The target is the multiple antibiotic resistance protein MarR from Planctomycetes bacterium Poly30; the sequence shown may be one domain of it.

Target sequence: MALKYDFQSSPSFWIGLTNHLLERAMNRKLAPTGITLRQVQVLATLSLFGERSQVDLSEDLRVEPSTVVRVLDRMERDGWVERHPAPDDRRKKLIRTTDKVKPTWNKIINLGEEVRDLATAGFSEEELETLKSLLGRIQENLDAVEQDDA

Starting binder, a minibinder: SFFRRLMNLLEEAAKKNGISSKIVDFIGFILSLAYSAFSRALSSPEDEQEFLQKFRKILEEAPNMSDEELEEKIRELFRSAR

This is the structural model for those sequences.
């Protein structure tokens, strides 16, 4: 397929690439901890909402059920989560975090801050504010489109 | 949007009430990672409005709480959104 799209004129391309590179940088920082960014997303969801079923997590993360099963199997093997029967339905398994998570969580947050600082190294305060402002304006325009689609 | 209003409340409270930057970073980081789940939990404008009002109230009380107490209050609020 020949590419005829002018990628340099499209903010969407650069935003997507930037997000991909940020995620890759985060996974590299997380590697010594033995956890991936996807697994951190599972932990964040459980931390925020408490115990969730595998079906809930599949829907929460917008990930195929078979993928969630494999992610949770690995996380359980590595001691991050455990499965328990639900009190109101013994056939339903709920996922919860283990005690390993809380002492590791602050380290994960600090690694996220390191990625942020690396990504914007050398930016002035004015440049950071301009970037946040421009991204905010894009978000406002996109919100307006959603309201108009009625 | 709801998330912009939520983050604006957090930023304002951090400046006005002296909330720990670690708590601000924690909440922001958690929301960025769990956005889909949280969007799913609040399904109506009324639910969003009620959540924002409760969140503001917790943040106004923040100067009278330890970081641990504040974090727990925020977790309780998020869990109740289900």
């Amino acid at each position: 397929m020949a590419l005829k799209y002018d990628f340099q004129s499209s903010p969407s391309f650069w935003i997507g690439l930037t997000n991909h590179l940020l995620e890759r940088a985060m996974n590299r920082k997380l590697a010594p901890t033995g956890i991936t960014l996807r697994q951190v997303q599972v932990l964040a969801t459980l931390s925020l909402f408490g115990e969730r079923s595998q079906v809930d997590l599949s829907e929460d993360l917008r990930v195929e059920p078979s993928t969630v099963v494999r992610v949770l199997d690995r996380m359980e093997r590595d001691g991050w989560v455990e499965r328990h029967p639900a009190p109101d339905d013994r056939r339903k398994k709920l996922i919860r975090t283990t005690d390993k998570v809380k002492p590791t969580w602050n380290k994960i947050i600090n690694l996220g801050e390191e990625v942020r600082d690396l990504a914007t190294a050398g930016f002035s305060e004015e440049e950071l504010e301009t970037l946040k402002s421009l991204l905010g304006r894009i978000q406002e325009n996109l919100d307006a489109v959603e309201q108009d689609d009625a | 949007s709801f998330f912009r209003r939520l983050m604006n409340l957090l930023e304002e409270a951090a400046k006005k009430n002296g909330i720990s930057s670690k708590i601000v970073d924690f909440i922001g980081f958690i929301l960025s990672l769990a956005y889909s789940a949280f969007s799913r939990a609040l399904s109506s404008p009324e639910d969003e409005q009620e959540f924002l009002q409760k969140f503001r109230k917790i943040l106004e009380e923040a100067p009278n709480m330890s970081d641990e107490e504040l974090e727990e209050k925020i977790r309780e609020l998020f869990r109740s959104a289900r």

Every structure and outcome below is computed, not measured: these are effects a structure prediction model leads us to expect, and real binding may differ.

## Step 1: p.Ser1Asn

Q: The binder's first residue, Ser1, sits in a loop and only grazes the target's Asp143. What happens under p.Ser1Asn, which puts a larger polar side chain there?

A: The change performs on a par with the incumbent in silico, so the starting design stays. Asn1 makes light contact with the target's Gln139 as well as Asp143. One polar residue replaces another at the margin, which probably explains why so little moves.

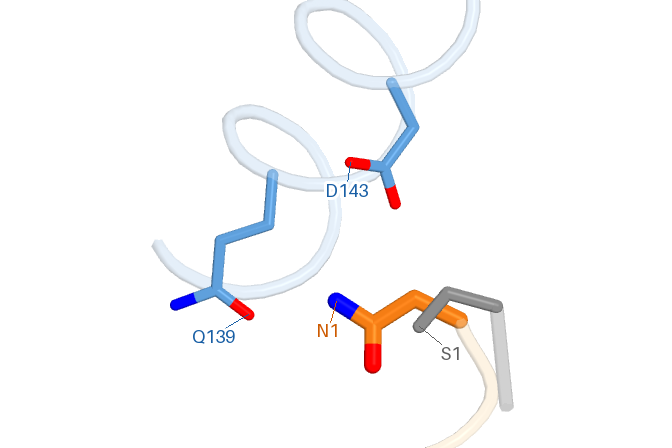
Close-up of p.Ser1Asn near the target's Gln139 and Asp143, with the old side chain in gray, the new one in orange and the target's residues in blue. Throughout, dashed lines are the polar contacts of just the one model drawn; the discussion ignores those that don't recur across predictions.

## Step 2: p.Ser36Gly

Q: Ser36, on the binder's helix 2, lightly touches the target's Asp60 and Arg62. What does p.Ser36Gly do, given that glycine has no side chain beyond a hydrogen?

A: It neither outperforms nor underperforms the incumbent in silico, and the incumbent stays. Gly36 keeps a faint contact with Asp60 and loses the one with Arg62. The serine was touching so lightly that there was probably little to lose.

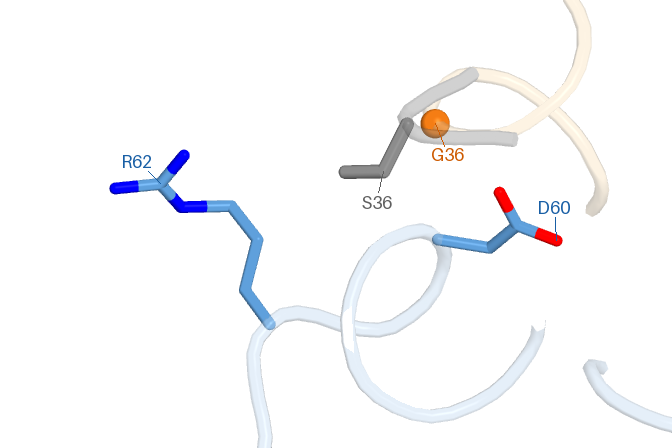
Close-up of p.Ser36Gly beside the target's Asp60 and Arg62.

## Step 3: p.Phe29Met + p.Ala34Ser

Q: Two helix 2 residues change together. Phe29 packs against the target's Ile108 and Ile109, and Ala34 against its Ala44. How does p.Phe29Met + p.Ala34Ser fare?

A: In silico, the pair is level with the incumbent, which is kept. Met29 packs on Trp105 and Ile109, while the Ser34 side chain hydrogen-bonds to the backbone of the target's Thr45. Methionine is nonpolar like phenylalanine, and serine is nearly as small as alanine, so both sites plausibly keep their character.

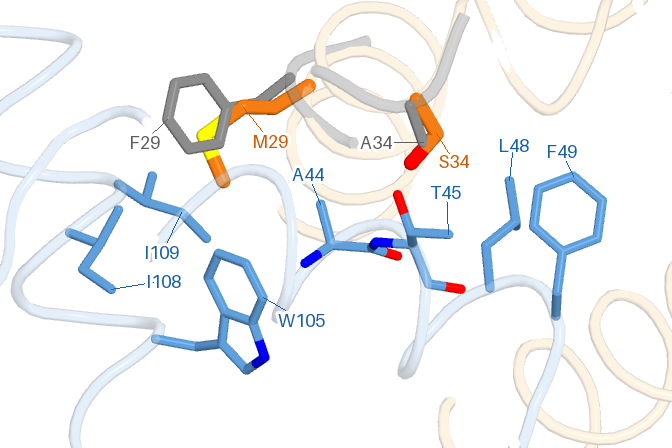
Close-up of p.Phe29Met + p.Ala34Ser among the target's Ala44, Thr45, Leu48, Phe49, Trp105, Ile108 and Ile109.

## Step 4: p.Pro45Arg + p.Arg75Lys

Q: Pro45, on helix 3, has no steady contact with the target. Arg75, on helix 4, hydrogen-bonds to the target's Ser47. What follows from p.Pro45Arg + p.Arg75Lys?

A: This pair outperforms the incumbent in silico and becomes the new one. Arg45 just reaches the target's Gln147, and Lys75 lightly touches Ser47 and Leu48. Elsewhere, the binder's Arg79 and Arg82 side chains gain hydrogen bonds to the backbone of Ser47 and Phe49. Those gains may contribute, but nothing here separates one change from the other.

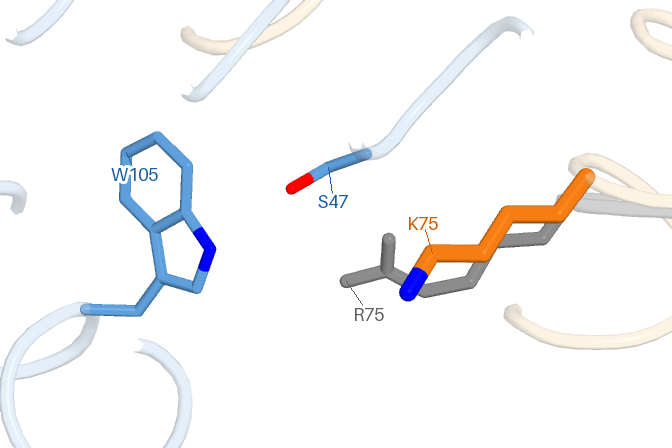
Close-up of p.Arg75Lys, with the target's Ser47 and Trp105.

## Step 5: p.Leu33Glu + p.Ala37Lys + p.Phe78Leu

Q: Leu33 packs on the target's Gln41 and Ala44, Ala37 on Phe49 and Asp60, and Phe78, from helix 4, on Leu48. What becomes of the interface with p.Leu33Glu + p.Ala37Lys + p.Phe78Leu?

A: The trio underperforms the incumbent by a wide margin in silico and is dropped. The model no longer places the binder with any confidence, so there are no new contacts to read. Two charged side chains arriving at closely packed positions are a plausible cause, though the three changes cannot be told apart.

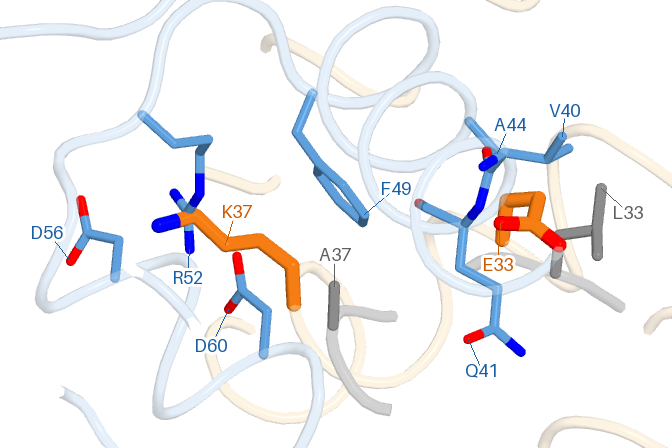
Close-up of p.Leu33Glu and p.Ala37Lys, laid onto the earlier design's pose, near the target's Val40, Gln41, Ala44, Phe49, Arg52, Asp56 and Asp60.

## Step 6: p.Phe38Tyr + p.Arg82Lys

Q: Phe38 packs on the target's Phe49. Arg82, in the binder's final loop, also packs there, hydrogen-bonds to the backbone of Phe49 and Glu51, and lies close to the like-charged Arg52. What does p.Phe38Tyr + p.Arg82Lys change?

A: Nothing much in the ranking: the pair matches the incumbent in silico, and the incumbent stays. Tyr38 packs on Leu48 and Phe49. Lys82 still packs on Phe49 but loses both hydrogen bonds. Aromatic character at 38 and positive charge at 82 both survive, which may be why the result holds.

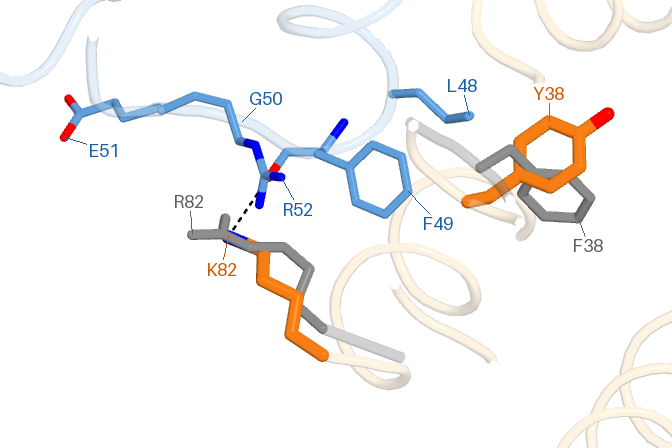
Close-up of p.Phe38Tyr + p.Arg82Lys around the target's Leu48, Phe49, Gly50, Glu51 and Arg52.

## Step 7: p.Glu11Asp + p.Phe29Glu + p.Leu33Asn

Q: Glu11, on helix 1, forms a salt bridge with the target's Lys132. Phe29 packs on Ile108 and Ile109, and Leu33 on Gln41 and Ala44. What happens with p.Glu11Asp + p.Phe29Glu + p.Leu33Asn?

A: The combination ties with the incumbent in silico and is not carried forward. Asp11 keeps the salt bridge. Glu29 still packs on both isoleucines and adds a salt bridge with the target's Arg116, while Asn33 packs on Val40 and Gln41. The new charge pairing may offset the lost nonpolar surface.

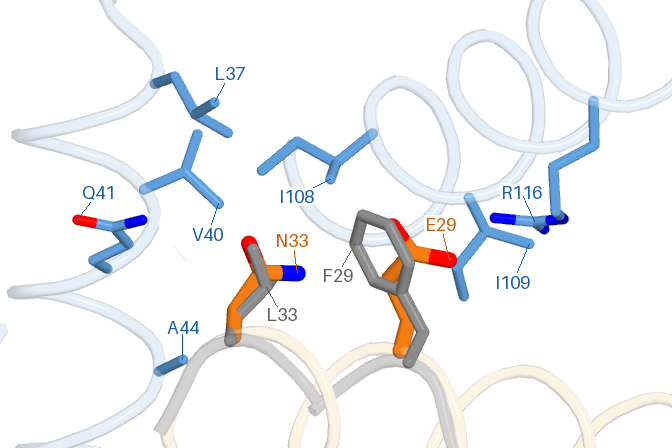
Close-up of p.Phe29Glu and p.Leu33Asn near the target's Leu37, Val40, Gln41, Ala44, Ile108, Ile109 and Arg116.

## Step 8: p.Arg4Ser + p.Ala37Met + p.Phe78Glu

Q: Arg4, on helix 1, packs on the target's Glu140. Ala37 packs on Phe49 and Asp60, and Phe78 on Leu48. How does p.Arg4Ser + p.Ala37Met + p.Phe78Glu compare?

A: It falls far short of the incumbent in silico, and the incumbent stays. Again the model finds no placement it trusts. Swapping an aromatic ring for a negative charge beside Leu48 is a likely contributor, but the changes were made together and the blame cannot be divided.

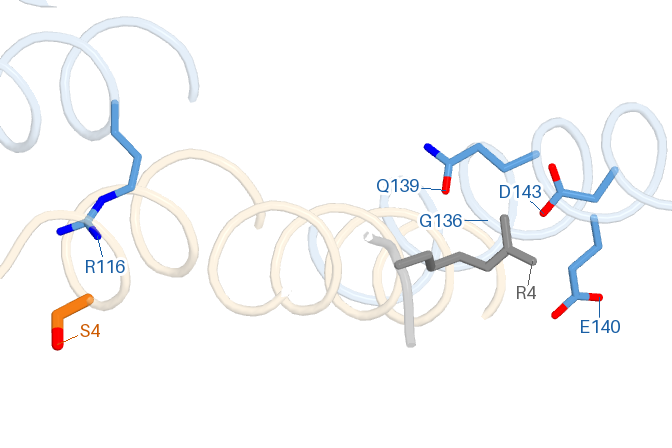
Close-up of p.Arg4Ser, laid onto the earlier design's pose, near the target's Arg116, Gly136, Gln139, Glu140 and Asp143.

## Step 9: p.Arg4Tyr

Q: Now Arg4 changes alone, from its place against the target's Glu140. What does p.Arg4Tyr bring?

A: It draws level with the incumbent in silico, without displacing it. Tyr4 packs on Lys132 and Gly136 instead. Nearby, the binder's Ser1 packs on Gln139 and Asn8 hydrogen-bonds to Lys132. These extra contacts do not lift the ranking, and the contacts don't say why.

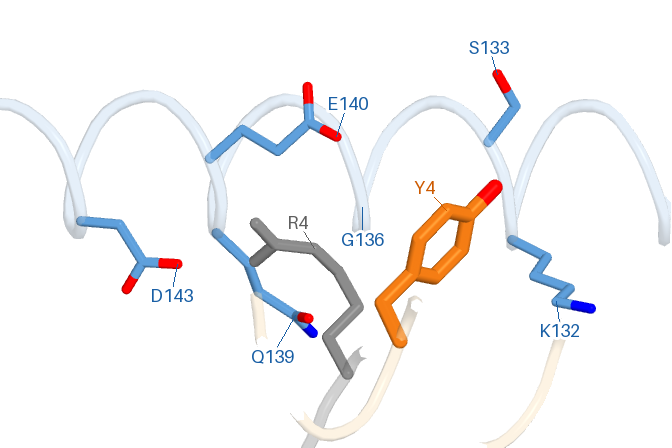
Close-up of p.Arg4Tyr with the target's Lys132, Ser133, Gly136, Gln139, Glu140 and Asp143.

## Step 10: p.Leu33Met

Q: Leu33 packs on the target's Gln41 and Ala44. What does p.Leu33Met do, trading a branched nonpolar side chain for a longer, unbranched one?

A: It outperforms the incumbent by a large margin in silico and takes its place. Met33 packs on Val40 as well as Gln41 and Ala44. Phe29 now also meets Val40, and the Arg79 side chain gains a hydrogen bond to the backbone of Leu48. As the only change, it earns the credit; methionine's longer, flexible side chain probably fills this nonpolar patch better.

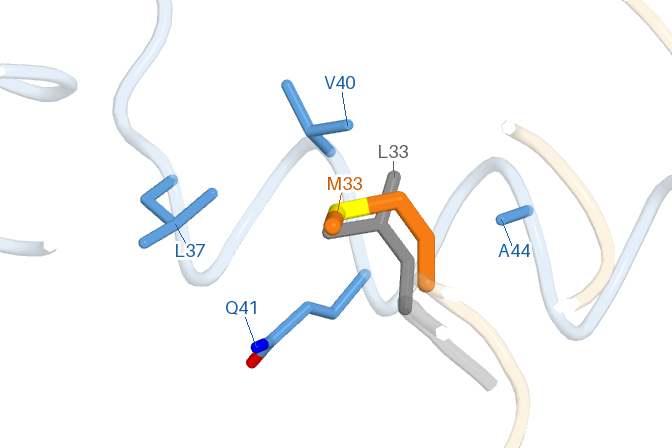
Close-up of p.Leu33Met against the target's Leu37, Val40, Gln41 and Ala44.

## Step 11: p.Arg4Met + p.Asp25Arg + p.Ala81Gln

Q: Arg4 now packs on the target's Gly136. Asp25, on helix 2, sits near Glu113, a like charge. Ala81, in the final loop, has no steady contact. What is the effect of p.Arg4Met + p.Asp25Arg + p.Ala81Gln?

A: The trio outperforms the incumbent in silico and replaces it. Met4 packs on Lys132, Gly136 and Gln139. Arg25 forms a salt bridge with Glu113, hydrogen-bonds to Asn110 and packs on Ile109, whereas Gln81 still touches nothing steadily. Turning a repulsion into an attraction at 25 is a likely help, though no share can be assigned.

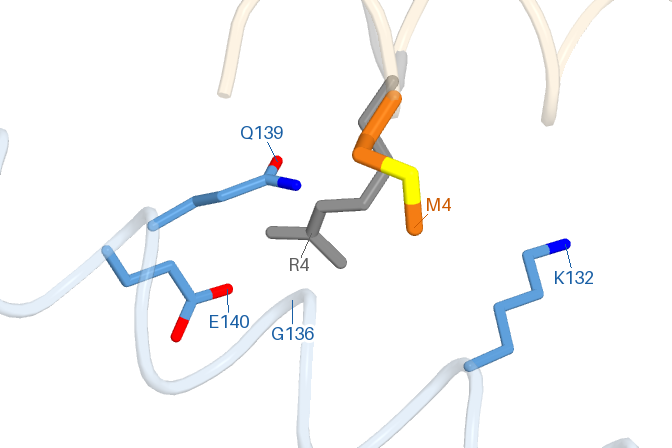
Close-up of p.Arg4Met near the target's Lys132, Gly136, Gln139 and Glu140.

## Step 12: p.Met4Asn + p.Ala34Tyr + p.Lys75Trp

Q: Met4 packs on Lys132, Gly136 and Gln139, Ala34 on the target's Ala44, and Lys75 lightly touches Ser47 and Leu48. What does p.Met4Asn + p.Ala34Tyr + p.Lys75Trp do?

A: In silico it badly underperforms the incumbent, which remains. The predicted placement is no longer reliable. A bulky tyrosine where a small alanine sat against the target may be too large to fit, but the other two changes could share the blame.

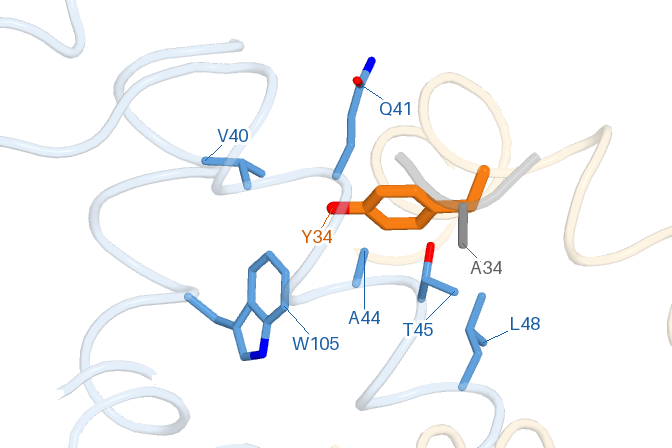
Close-up of p.Ala34Tyr near the target's Val40, Gln41, Ala44, Thr45, Leu48 and Trp105.

## Step 13: p.Phe38Val

Q: Phe38 packs on the target's Phe49. What if p.Phe38Val replaces the ring with a smaller, branched nonpolar side chain?

A: The change outperforms the incumbent in silico and is carried forward. Val38 still packs on Phe49, while Arg25 loses its packing on Ile109. The contacts alone don't explain the gain; they show only that a smaller nonpolar group suffices here.

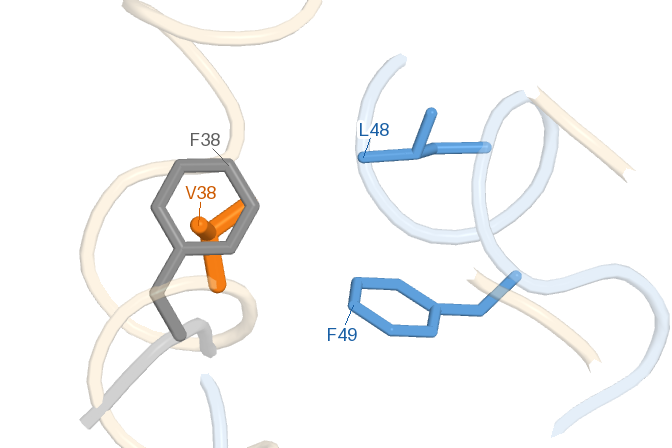
Close-up of p.Phe38Val beside the target's Leu48 and Phe49.

## Step 14: p.Ser36Asn + p.Ala37Leu + p.Arg79Leu

Q: The side chain of Ser36 hydrogen-bonds to the backbone of the target's Asp60. Ala37 packs on Phe49 and Asp60. Arg79 packs on Phe49 and hydrogen-bonds to the backbone of Ser47 and Leu48. How does p.Ser36Asn + p.Ala37Leu + p.Arg79Leu turn out?

A: It trails the incumbent by a wide margin in silico and is set aside. Asn36 merely brushes Asp60, Leu61 and Arg62. Leu37 adds Arg52 to its packing, and Leu79 keeps only Phe49. The binder's Arg40 also loses its salt bridge with Glu59. Lost polar contacts probably matter, but the three changes remain entangled.

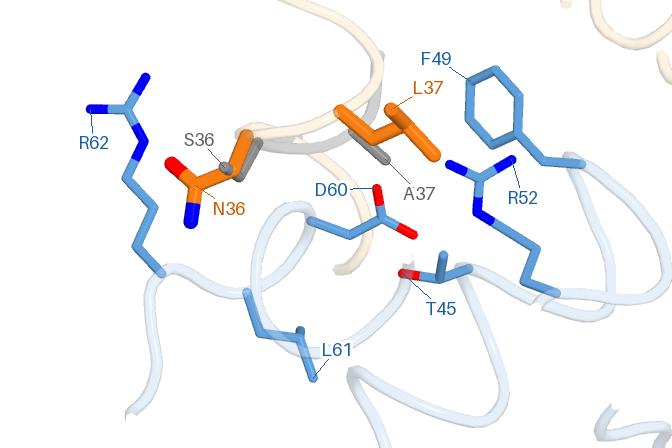
Close-up of p.Ser36Asn and p.Ala37Leu near the target's Thr45, Phe49, Arg52, Asp60, Leu61 and Arg62.

## Step 15: p.Arg25Trp

Q: Arg25 hydrogen-bonds to the target's Asn110 and forms a salt bridge with Glu113. What does p.Arg25Trp do in its place?

A: It underperforms the incumbent in silico, which stays. Trp25 packs on Gly112, Glu113 and Arg116 and hydrogen-bonds to the backbone of Ile109. Several helix 2 contacts disappear, including Phe29 with Trp105 and Ile30 with Ala44. Tryptophan is uncharged and cannot replace the salt bridge, a likely part of the loss.

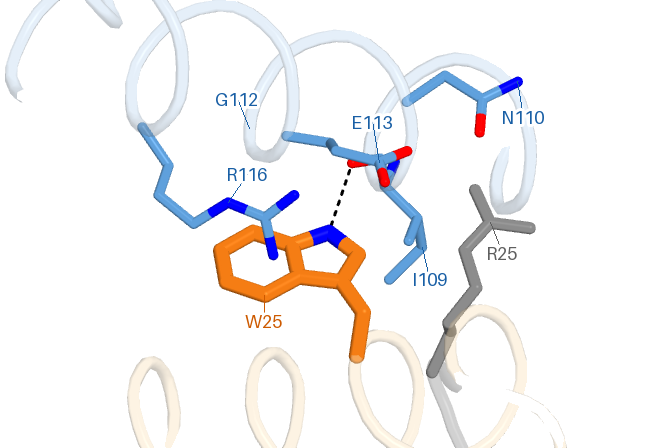
Close-up of p.Arg25Trp with the target's Ile109, Asn110, Gly112, Glu113 and Arg116.

## Step 16: p.Arg79Pro

Q: Arg79 packs on the target's Phe49 and hydrogen-bonds to the backbone of Ser47 and Leu48. What does p.Arg79Pro cost or gain?

A: Neither shows: the change equals the incumbent in silico, and the incumbent stays. Pro79 has only slight contact with Phe49, and both hydrogen bonds are gone. Those bonds therefore seem to add little to the prediction.

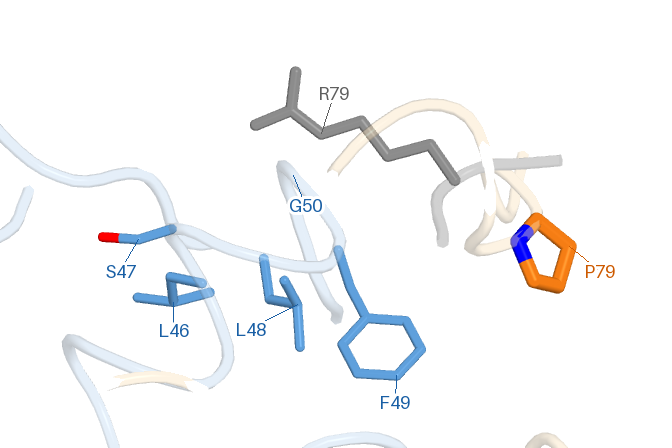
Close-up of p.Arg79Pro near the target's Leu46, Ser47, Leu48, Phe49 and Gly50.

## The overall best

The best design is the one from step 13, and it far outperforms the starting binder in silico. It carries p.Arg4Met, p.Asp25Arg, p.Leu33Met, p.Phe38Val, p.Pro45Arg, p.Arg75Lys and p.Ala81Gln.

Final binder: SFFMRLMNLLEEAAKKNGISSKIVRFIGFILSMAYSAVSRALSSREDEQEFLQKFRKILEEAPNMSDEELEEKIKELFRSQR

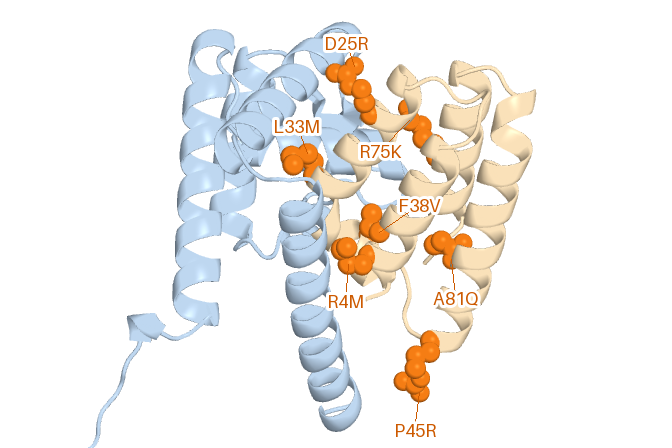
The whole final complex, with the target in pale blue, the binder in pale orange, and the side chains that differ from the start as orange spheres.

## What this target wants from a binder

The predictions favor a mostly nonpolar helix 2 lying against the target's Val40, Ala44, Leu48, Phe49, Trp105 and Ile109. Binder residues Phe26 and Ile30 serve this surface and were never changed. Position 33 gives the clearest lesson: methionine far outperforms leucine. Asparagine there was tolerated in a group, while glutamate appeared in one that failed.

Position 38 needs only modest nonpolar bulk, with valine favored over phenylalanine. Position 29 is forgiving, since methionine and even glutamate held level in company. Position 34 seems to want a small residue: serine was tolerated, while tyrosine came in a failed group. Alanine also looks safest at 37, where lysine, methionine and leucine all belonged to groups that did far worse, and phenylalanine at 78, where leucine and glutamate did. None of those was tested alone.

Charge belongs at the edges. Arginine at 25 suits Glu113 and is favored over tryptophan; an acid at 11 pairs with Lys132; and Arg40, never changed, pairs with Glu59 and Asp60. Positions 1, 36 and 79 each accepted a single change without a shift in ranking, so they offer more freedom. What the predictions advise against is bulk or charge pressed into the tight centre of helix 2, and like charges facing each other at its rim.